Designing a helical minibinder for a B30.2/SPRY domain

How does a small helical protein hold a surface that mixes grease with charge? The target, a B30.2/SPRY domain-containing protein from Otophysi fish, presents aromatic rings and leucines among arginines, lysines and acids. A binder has to cover the oily patches while giving nearby charges suitable partners.

Target sequence: GSLQFSRFLQRGFTLDLNTAHKHLRLSDSNRVISYTGTDQLYPDHPARFECFLQVLCRESVCGCCYWELEWSGKYGVRITVSYKSISRKGLGDECVFGYDDQSWSLICSPRRYSFWHNKIETRLAGKSISSRIGVFVDHSAGTLSFYSVSDTMSLIHTVQTTFTQPLYPGFWNRLMRDPTHNALSCMINL

Starting binder, 91 residues: NNYSEEDKKAIEEAKEVLNELMDIIQELYAQLKKVMDTGDEKKKRKIKIKLAMYIREFIDVYRVFKDYNAFDEDLDEKFDEAMEIRKEILQ

Co-folded model of the target and the binder:
């Protein structure tokens, strides 16, 4: 990140296999997520997202945290912070990052960003698109910011709210967006 | 009509994805209808889970298609159909 963020704790986050949808492949010591379309044969787990192609990180975000991630894929990804209490087994919006009041999501695609919370979209026109996203949280201040990271850092969006529970990074890989092969079509690299 | 070449490609790609997703949704819904009146709740739930997943993807891609101010009556009808299926499986 920029020098401005170097004094905050930069954390290595790992993906929590017990939460990963069964069609999501975790690799590189649970730091990379990709979609395969194939059941990974994970054991049943109460914390696993059953319906939607989502996963949470194992580590919570406390205090002031900044982290970066790399994404790819022509259909995009969702980059999320969520309360752990988000529903795992439902078929509806209560389990969808950005569509519930327990999660805040940046949707990244090759052409644009949009931000979602509680089913409300904020369209983010005119932003420079990068495959690398920086995320900043100040939990006590209720601040969540997303940055496009390239040779420079550009602010994508800032949210001011109140966080009442620990936040966990979360991710959604889109499926069926690569008609030639469904392995490694979208990848998030923590 | 005043779309860039990039926008035209994105619109056409979204249409292709939406049609592929709708084919999958329609097939899964047909499977659900065949088992609806059975007592096999496990099989019904497995199909409903797949339907919910693919319908969510359809909704998301459809939103991108509409963000280009594109119009396609056939896709609008398919969106309405997907929403009715969604209502049914969520009740």
């Amino acid at each position: 990140g920029s020098l401005q963020f170097s004094r905050f704790l930069q954390r290595g986050f790992t993906l929590d296999l017990n939460t990963a949808h069964k069609h999501l492949r975790l690799s590189d010591s649970n730091r990379v997520i990709s979609y395969t379309g194939t059941d990974q044969l994970y054991p049943d787990h109460p914390a696993r997202f059953e319906c939607f192609l989502q996963v949470l990180c194992r580590e919570s975000v406390c205090g002031c945290c900044y982290w970066e991630l790399e994404w790819s894929g022509k259909y995009g990804v969702r980059i999320t912070v969520s309360y752990k209490s988000i529903s795992r087994k439902g078929l509806g919006d209560e389990c969808v990052f950005g569509y519930d009041d327990q999660s805040w999501s940046l949707i990244c695609s090759p052409r644009r960003y949009s931000f979602w919370h509680n089913k409300i979209e904020t369209r983010l026109a005119g932003k420079s698109i990068s495959s690398r996203i920086g995320v900043f949280v100040d939990h006590s201040a209720g601040t969540l910011s997303f940055y496009s990271v390239s040779d420079t850092m550009s602010l994508i969006h800032t949210v001011q709210t109140t966080f009442t529970q620990p936040l966990y990074p979360g991710f959604w890989n889109r499926l069926m967006r690569d008609p030639t092969h469904n392995a490694l079509s979208c990848m998030i690299n923590l | 009509n005043n779309y860039s070449e990039e926008d035209k490609k994105a619109i056409e790609e979204a249409k292709e994805v939406l049609n592929e997703l709708m084919d999958i949704i329609q097939e899964l819904y047909a499977q659900l209808k065949k088992v609806m009146d059975t007592g096999d709740e496990k099989k019904k739930r497995k199909i409903k889970i797949k339907l919910a997943m693919y319908i969510r993807e359809f909704i998301d891609v459809y939103r991108v298609f509409k963000d280009y101010n594109a119009f396609d009556e056939d896709l609008d009808e398919k969106f309405d159909e997907a929403m009715e299926i969604r209502k049914e499986i969520l009740q």

All structures and binding effects here are computed predictions, not laboratory findings. Each round makes several substitutions in the incumbent, the best binder so far, and they carry forward only if the prediction improves.

Q: Do A52Q, R63S, R86L and L90D hurt the starting binder?

A: Yes, predicted binding falls sharply. Originally, binder A52 and L90 rest against target L91, while R63 and R86 form salt bridges with target E121 and D93. The variant cannot be placed reliably on the target, so its contacts are unknown. Losing both greasy and charged partners is a plausible cause.

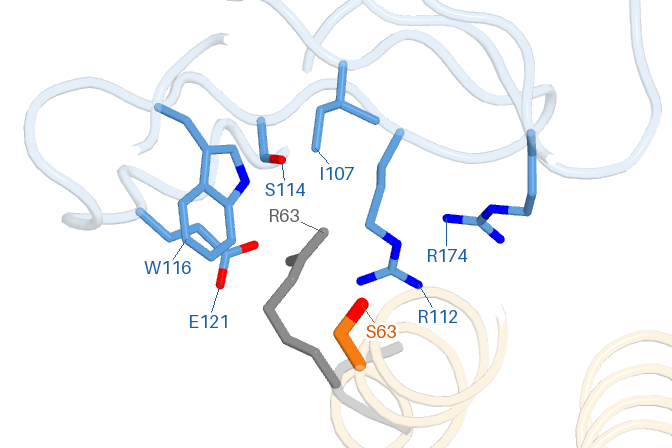
R63S near target R112, W116 and E121, with the old side chain gray, the new one orange and target residues blue. These views use one predicted model apiece and draw its polar contacts as dashes; the description keeps to bonds found in a majority of the models.

Q: Would a variant with R45W, M53L and N69D be preferred over the incumbent?

A: No, neither is predicted to bind better. On helix 2, W45 trades arginine's salt bridge with target E50 for a hydrogen bond and packing against E50 and L91, perhaps an even exchange. Leucine at 53 keeps target L53 but loses L175. Loop position 69 has no lasting contact either way.

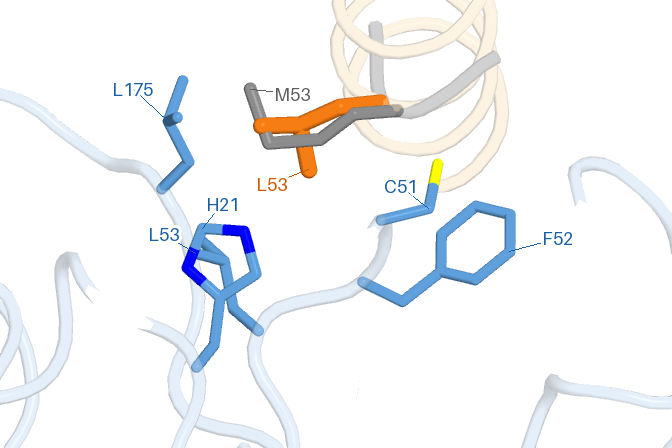
M53L beside target C51, F52, L53 and L175.

Q: Would L21H, R56E and Y68L strengthen the grip?

A: Yes, predicted binding improves, and this becomes the incumbent. Binder position 56 sits against target F52, Y99 and W172. Glutamate keeps that packing and the hydrogen bond to Y99, but bridges to target R78 instead of D93. An acid probably suits this arginine-rich area, though it cannot take sole credit. H21 gains contact with target L175, and L68 still meets target R111.

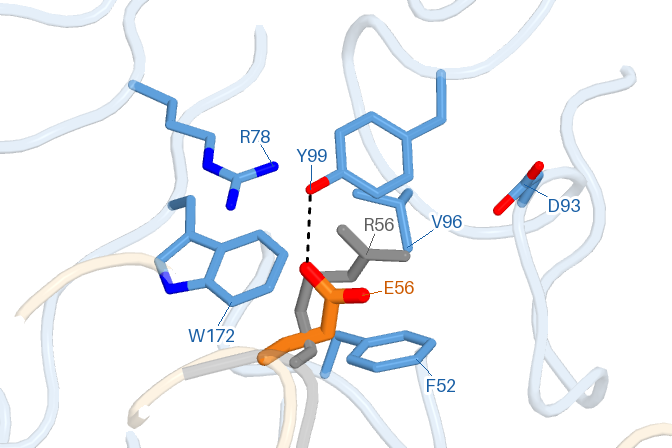
R56E among target F52, R78, D93, Y99 and W172.

Q: Do I59R, D60N, V61I and L68Y hurt binding?

A: No, the model says they help, and all four carry forward. Binder position 59, previously without a stable partner, now hydrogen-bonds to target Y99. N60 replaces salt bridges to target R78 and R174 with hydrogen bonds. I61 still lies against target Y75, and the restored Y68 against R111. The new bond may contribute, but no substitution is tested alone.

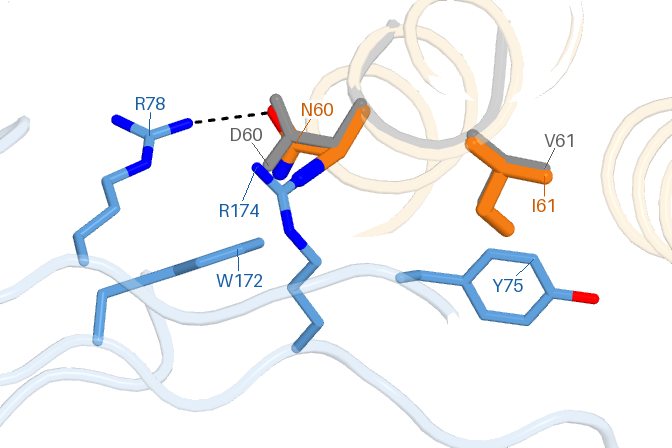
D60N and V61I near target Y75, R78 and R174.

Q: Would R45W, M53L and N60G be preferred for engaging the target?

A: No, the prediction is about level. W45 again hydrogen-bonds to target E50 and covers L91, while leucine at 53 keeps target L53 but drops C51. Glycine gives up the hydrogen bonds to target R78 and R174, suggesting that these are dispensable or offset elsewhere.

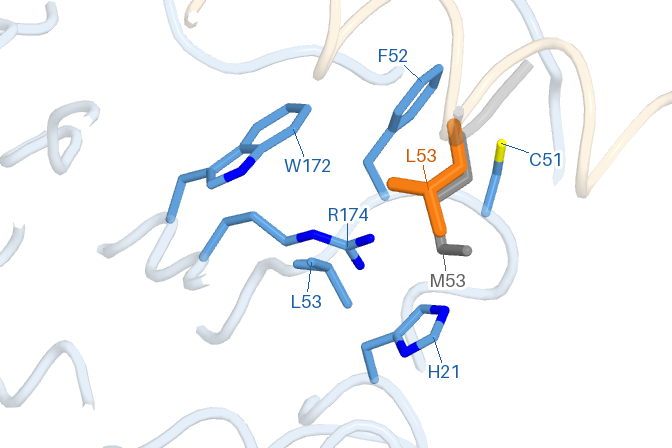
M53L near target C51, F52 and L53.

Q: Would E16W, M53I, E57W and D67Y tighten the hold?

A: No, the modelled grip is much weaker. W16 reaches target P179, I53 adds target F52, and W57 covers target L53, L175 and M176, where glutamate made only glancing contact. However, Y67 forfeits the salt bridges to target R112 and R123, and binder I61 and V64 leave target Y75. The added packing apparently cannot compensate.

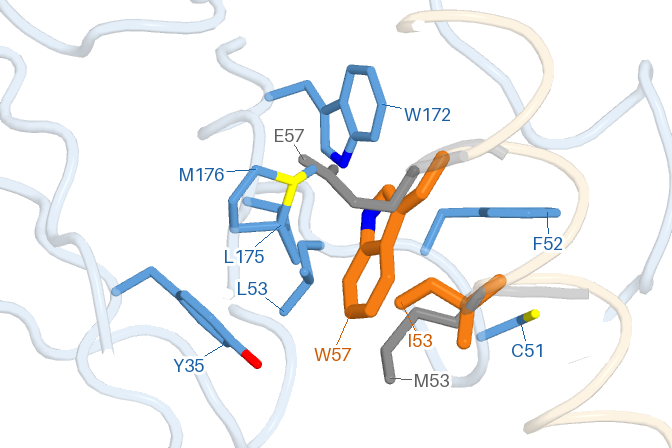
E57W and M53I beside target F52, L53, L175 and M176.

Q: Do V17A, M53L and N60G hurt binding?

A: No, predicted binding is essentially unchanged. Binder position 17 only brushes target Y75, before and after. Leucine at 53 contacts target F52, L53 and L175, and G60 again sheds asparagine's hydrogen bonds. Leucine looks like a fair substitute for methionine here.

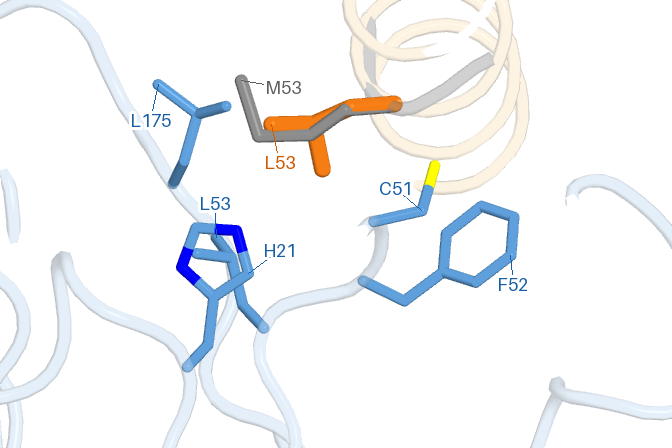
M53L alongside target F52, L53 and L175.

Q: Would a variant with V17L, M53A, E56M and L90F be preferred?

A: No, the incumbent is predicted to bind better. L17 gains packing on target Y75 and M176, but A53 hardly reaches the target and F90 loses target G92. M56 keeps its aromatic neighbours while giving up the salt bridge to target R78 and the hydrogen bond to Y99. Grease alone may be insufficient there.

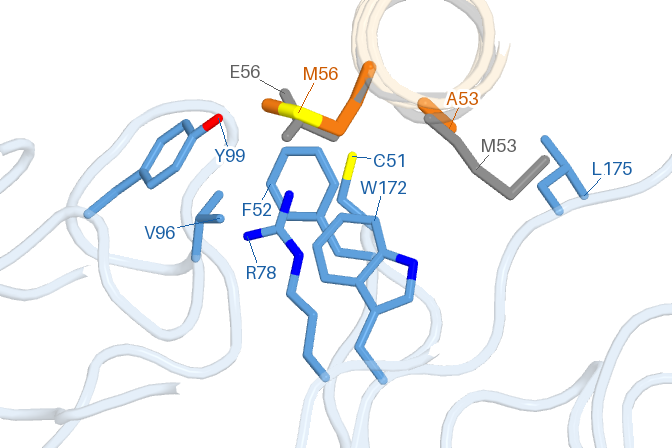
E56M and M53A near target C51, F52, R78, Y99 and W172.

Q: Would M53W, E56V, E57M and D67Q strengthen the grip?

A: No, predicted binding drops steeply. W53 and M57 both reach target L175, but short, branched V56 retains only target F52. Q67 hydrogen-bonds to target E121 and loses the salt bridges to R112 and R123. Removing acids from beside the target's arginines is a likely cost.

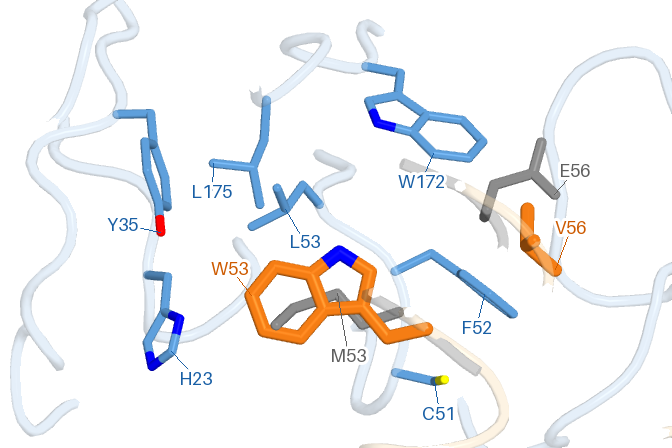
M53W and E56V near target F52, L53, W172 and L175.

Q: Do R59M, Y68F, R86L and I89M hurt binding?

A: Yes, badly, according to the model. M59 cannot hydrogen-bond to target Y99, and L86, on helix 3, loses the salt bridge to target D93. F68 still lies against target R111, and position 89 loses only a faint touch on target L91. The missing arginines are the likelier explanation.

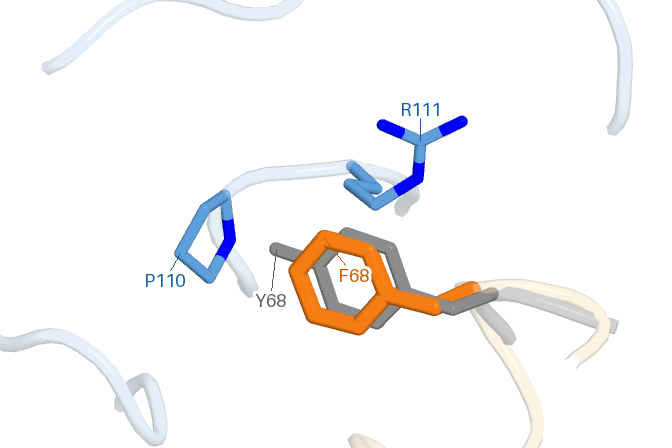
Y68F beside target P110 and R111.

Q: Would D7H, E16N, E56R and L90E be preferred over the incumbent?

A: No, the incumbent has a large predicted advantage. R56 puts a positive charge beside target R78, where glutamate made a salt bridge. H7 reduces the salt bridge with target R111 to a hydrogen bond, and charged E90 largely withdraws from target L91 and G92. Position 16 remains unengaged. Repulsion and lost packing may both contribute.

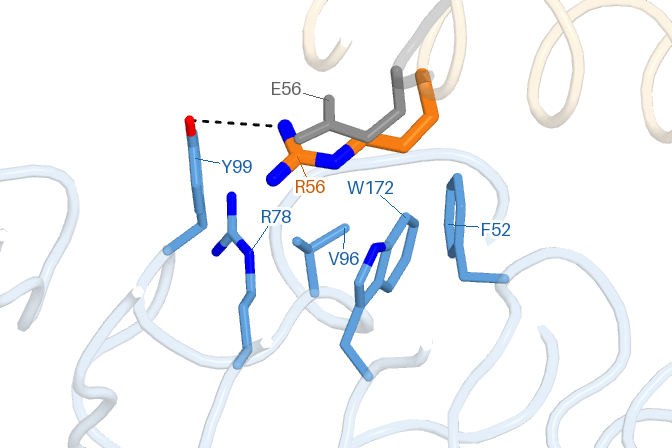
E56R among target F52, R78, Y99 and W172.

Q: Would E13Q, H21I, R45W and N60L improve the hold?

A: No, the predicted grip weakens. Q13 turns the salt bridge with target K74 into a hydrogen bond, I21 settles against target M176, and W45 again covers target E50 and L91. L60 loses the bonds to target R78 and R174. Since glycine is tolerated there, greasy bulk or the substitutions on helix 1 seem likelier causes than those lost bonds.

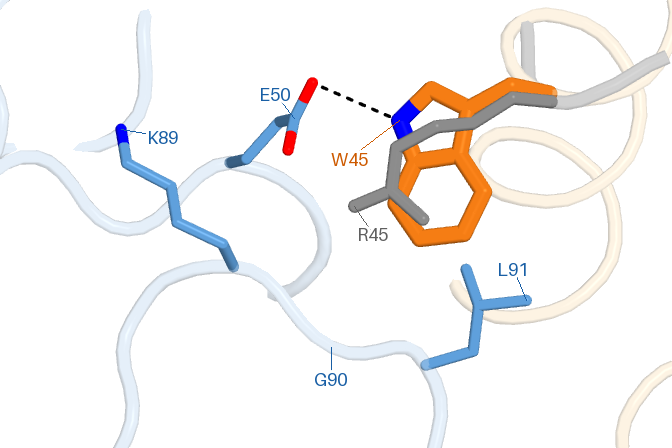
R45W beside target E50, K89, G90 and L91.

Q: Do E20T, Y68N and L90F hurt binding?

A: Yes, the predicted loss is large. T20 abandons the salt bridge to target R177, and F90 again keeps target L91 but loses G92. N68 stays against target R111 and adds a hydrogen bond. The lost charge pair may matter, although these modest changes do not fully explain the drop.

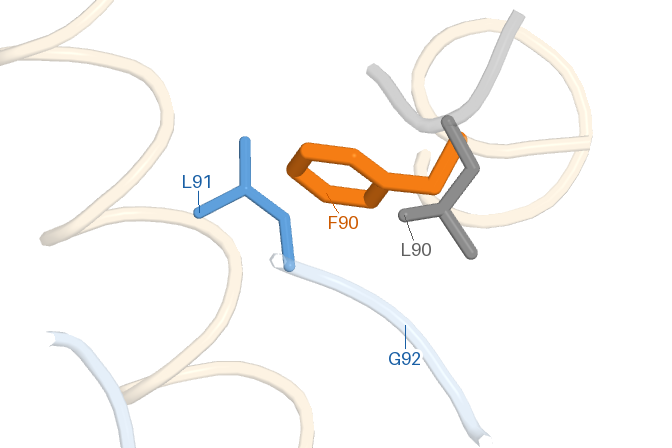
L90F next to target L91 and G92.

Q: Would a variant with E13D, K48M, E56Y and N60A be preferred?

A: No, the model favors the incumbent. D13 preserves the bridge to target K74, M48 stays on target L91, and A60 touches target R174 without hydrogen bonding. Y56 bonds to target D93 but gives up R78 and W172, while binder R59 loses its bond to target Y99. Again, glutamate appears the better fit.

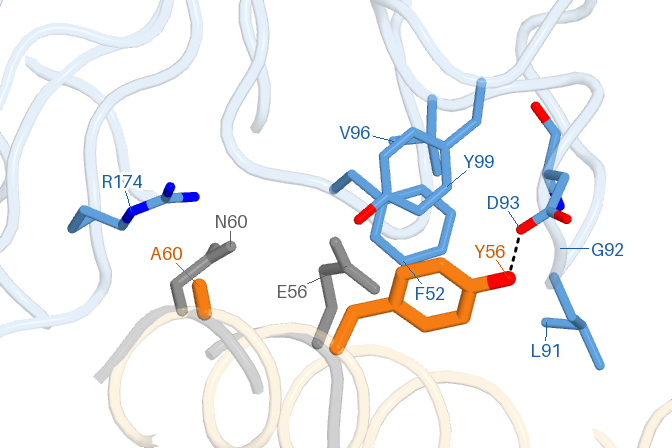
E56Y and N60A near target F52, D93, Y99 and R174.

Q: Would V17Y, K48V, M53I and E57M strengthen the grip?

A: No, it is predicted to weaken greatly. Y17 gains target Y75, M176 and R177, V48 keeps target L91, and M57 reaches target Y35 and R174. Yet I53 loses target L53, binder A52 leaves target F52, and binder E56 loses target Y99. The new contacts may come at the price of disturbing helix 2.

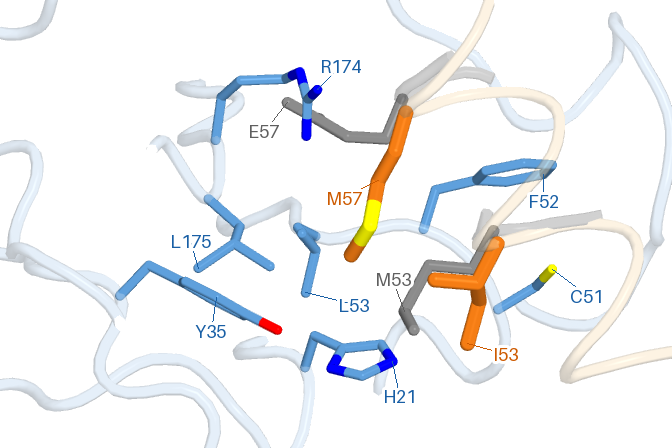
E57M and M53I near target Y35, C51, L53 and R174.

The best predicted binder is the incumbent from round 4, which differs from the start by L21H, R56E, I59R, D60N and V61I, and has a confidently modelled interface.

Final sequence: NNYSEEDKKAIEEAKEVLNEHMDIIQELYAQLKKVMDTGDEKKKRKIKIKLAMYIEEFRNIYRVFKDYNAFDEDLDEKFDEAMEIRKEILQ

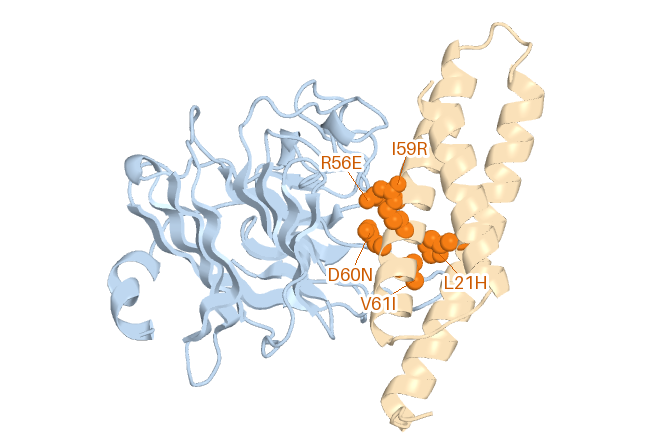
The final complex, with the target pale blue, the binder pale orange and side chains that differ from the start as orange spheres.

What does this target want? With the caveat that substitutions are only tested in groups, the predictions favor a glutamate at binder position 56, lying against target F52, Y99 and W172 and pairing with R78. They favor further acids at 7, 13, 20 and 67, facing target R111, K74, R177 and the R112/R123 pair, and arginines at 59 and 86 for target Y99 and D93.

For packing, the model favors modest hydrophobic side chains: binder I49, A52 and L90 around target L91, methionine or leucine at 53 against target L53, and I61 and V64 on target Y75. Binder position 45 accepts arginine or tryptophan, 60 accepts asparagine or glycine, and 68 appears to suit tyrosine or leucine.

The predictions argue against removing those charge pairs, replacing L90 with an acid or an aromatic ring, and putting large hydrophobic residues at 57, even though the existing glutamate makes little contact. Here, extra packing often accompanies weaker predicted binding when it comes with the loss of established contacts.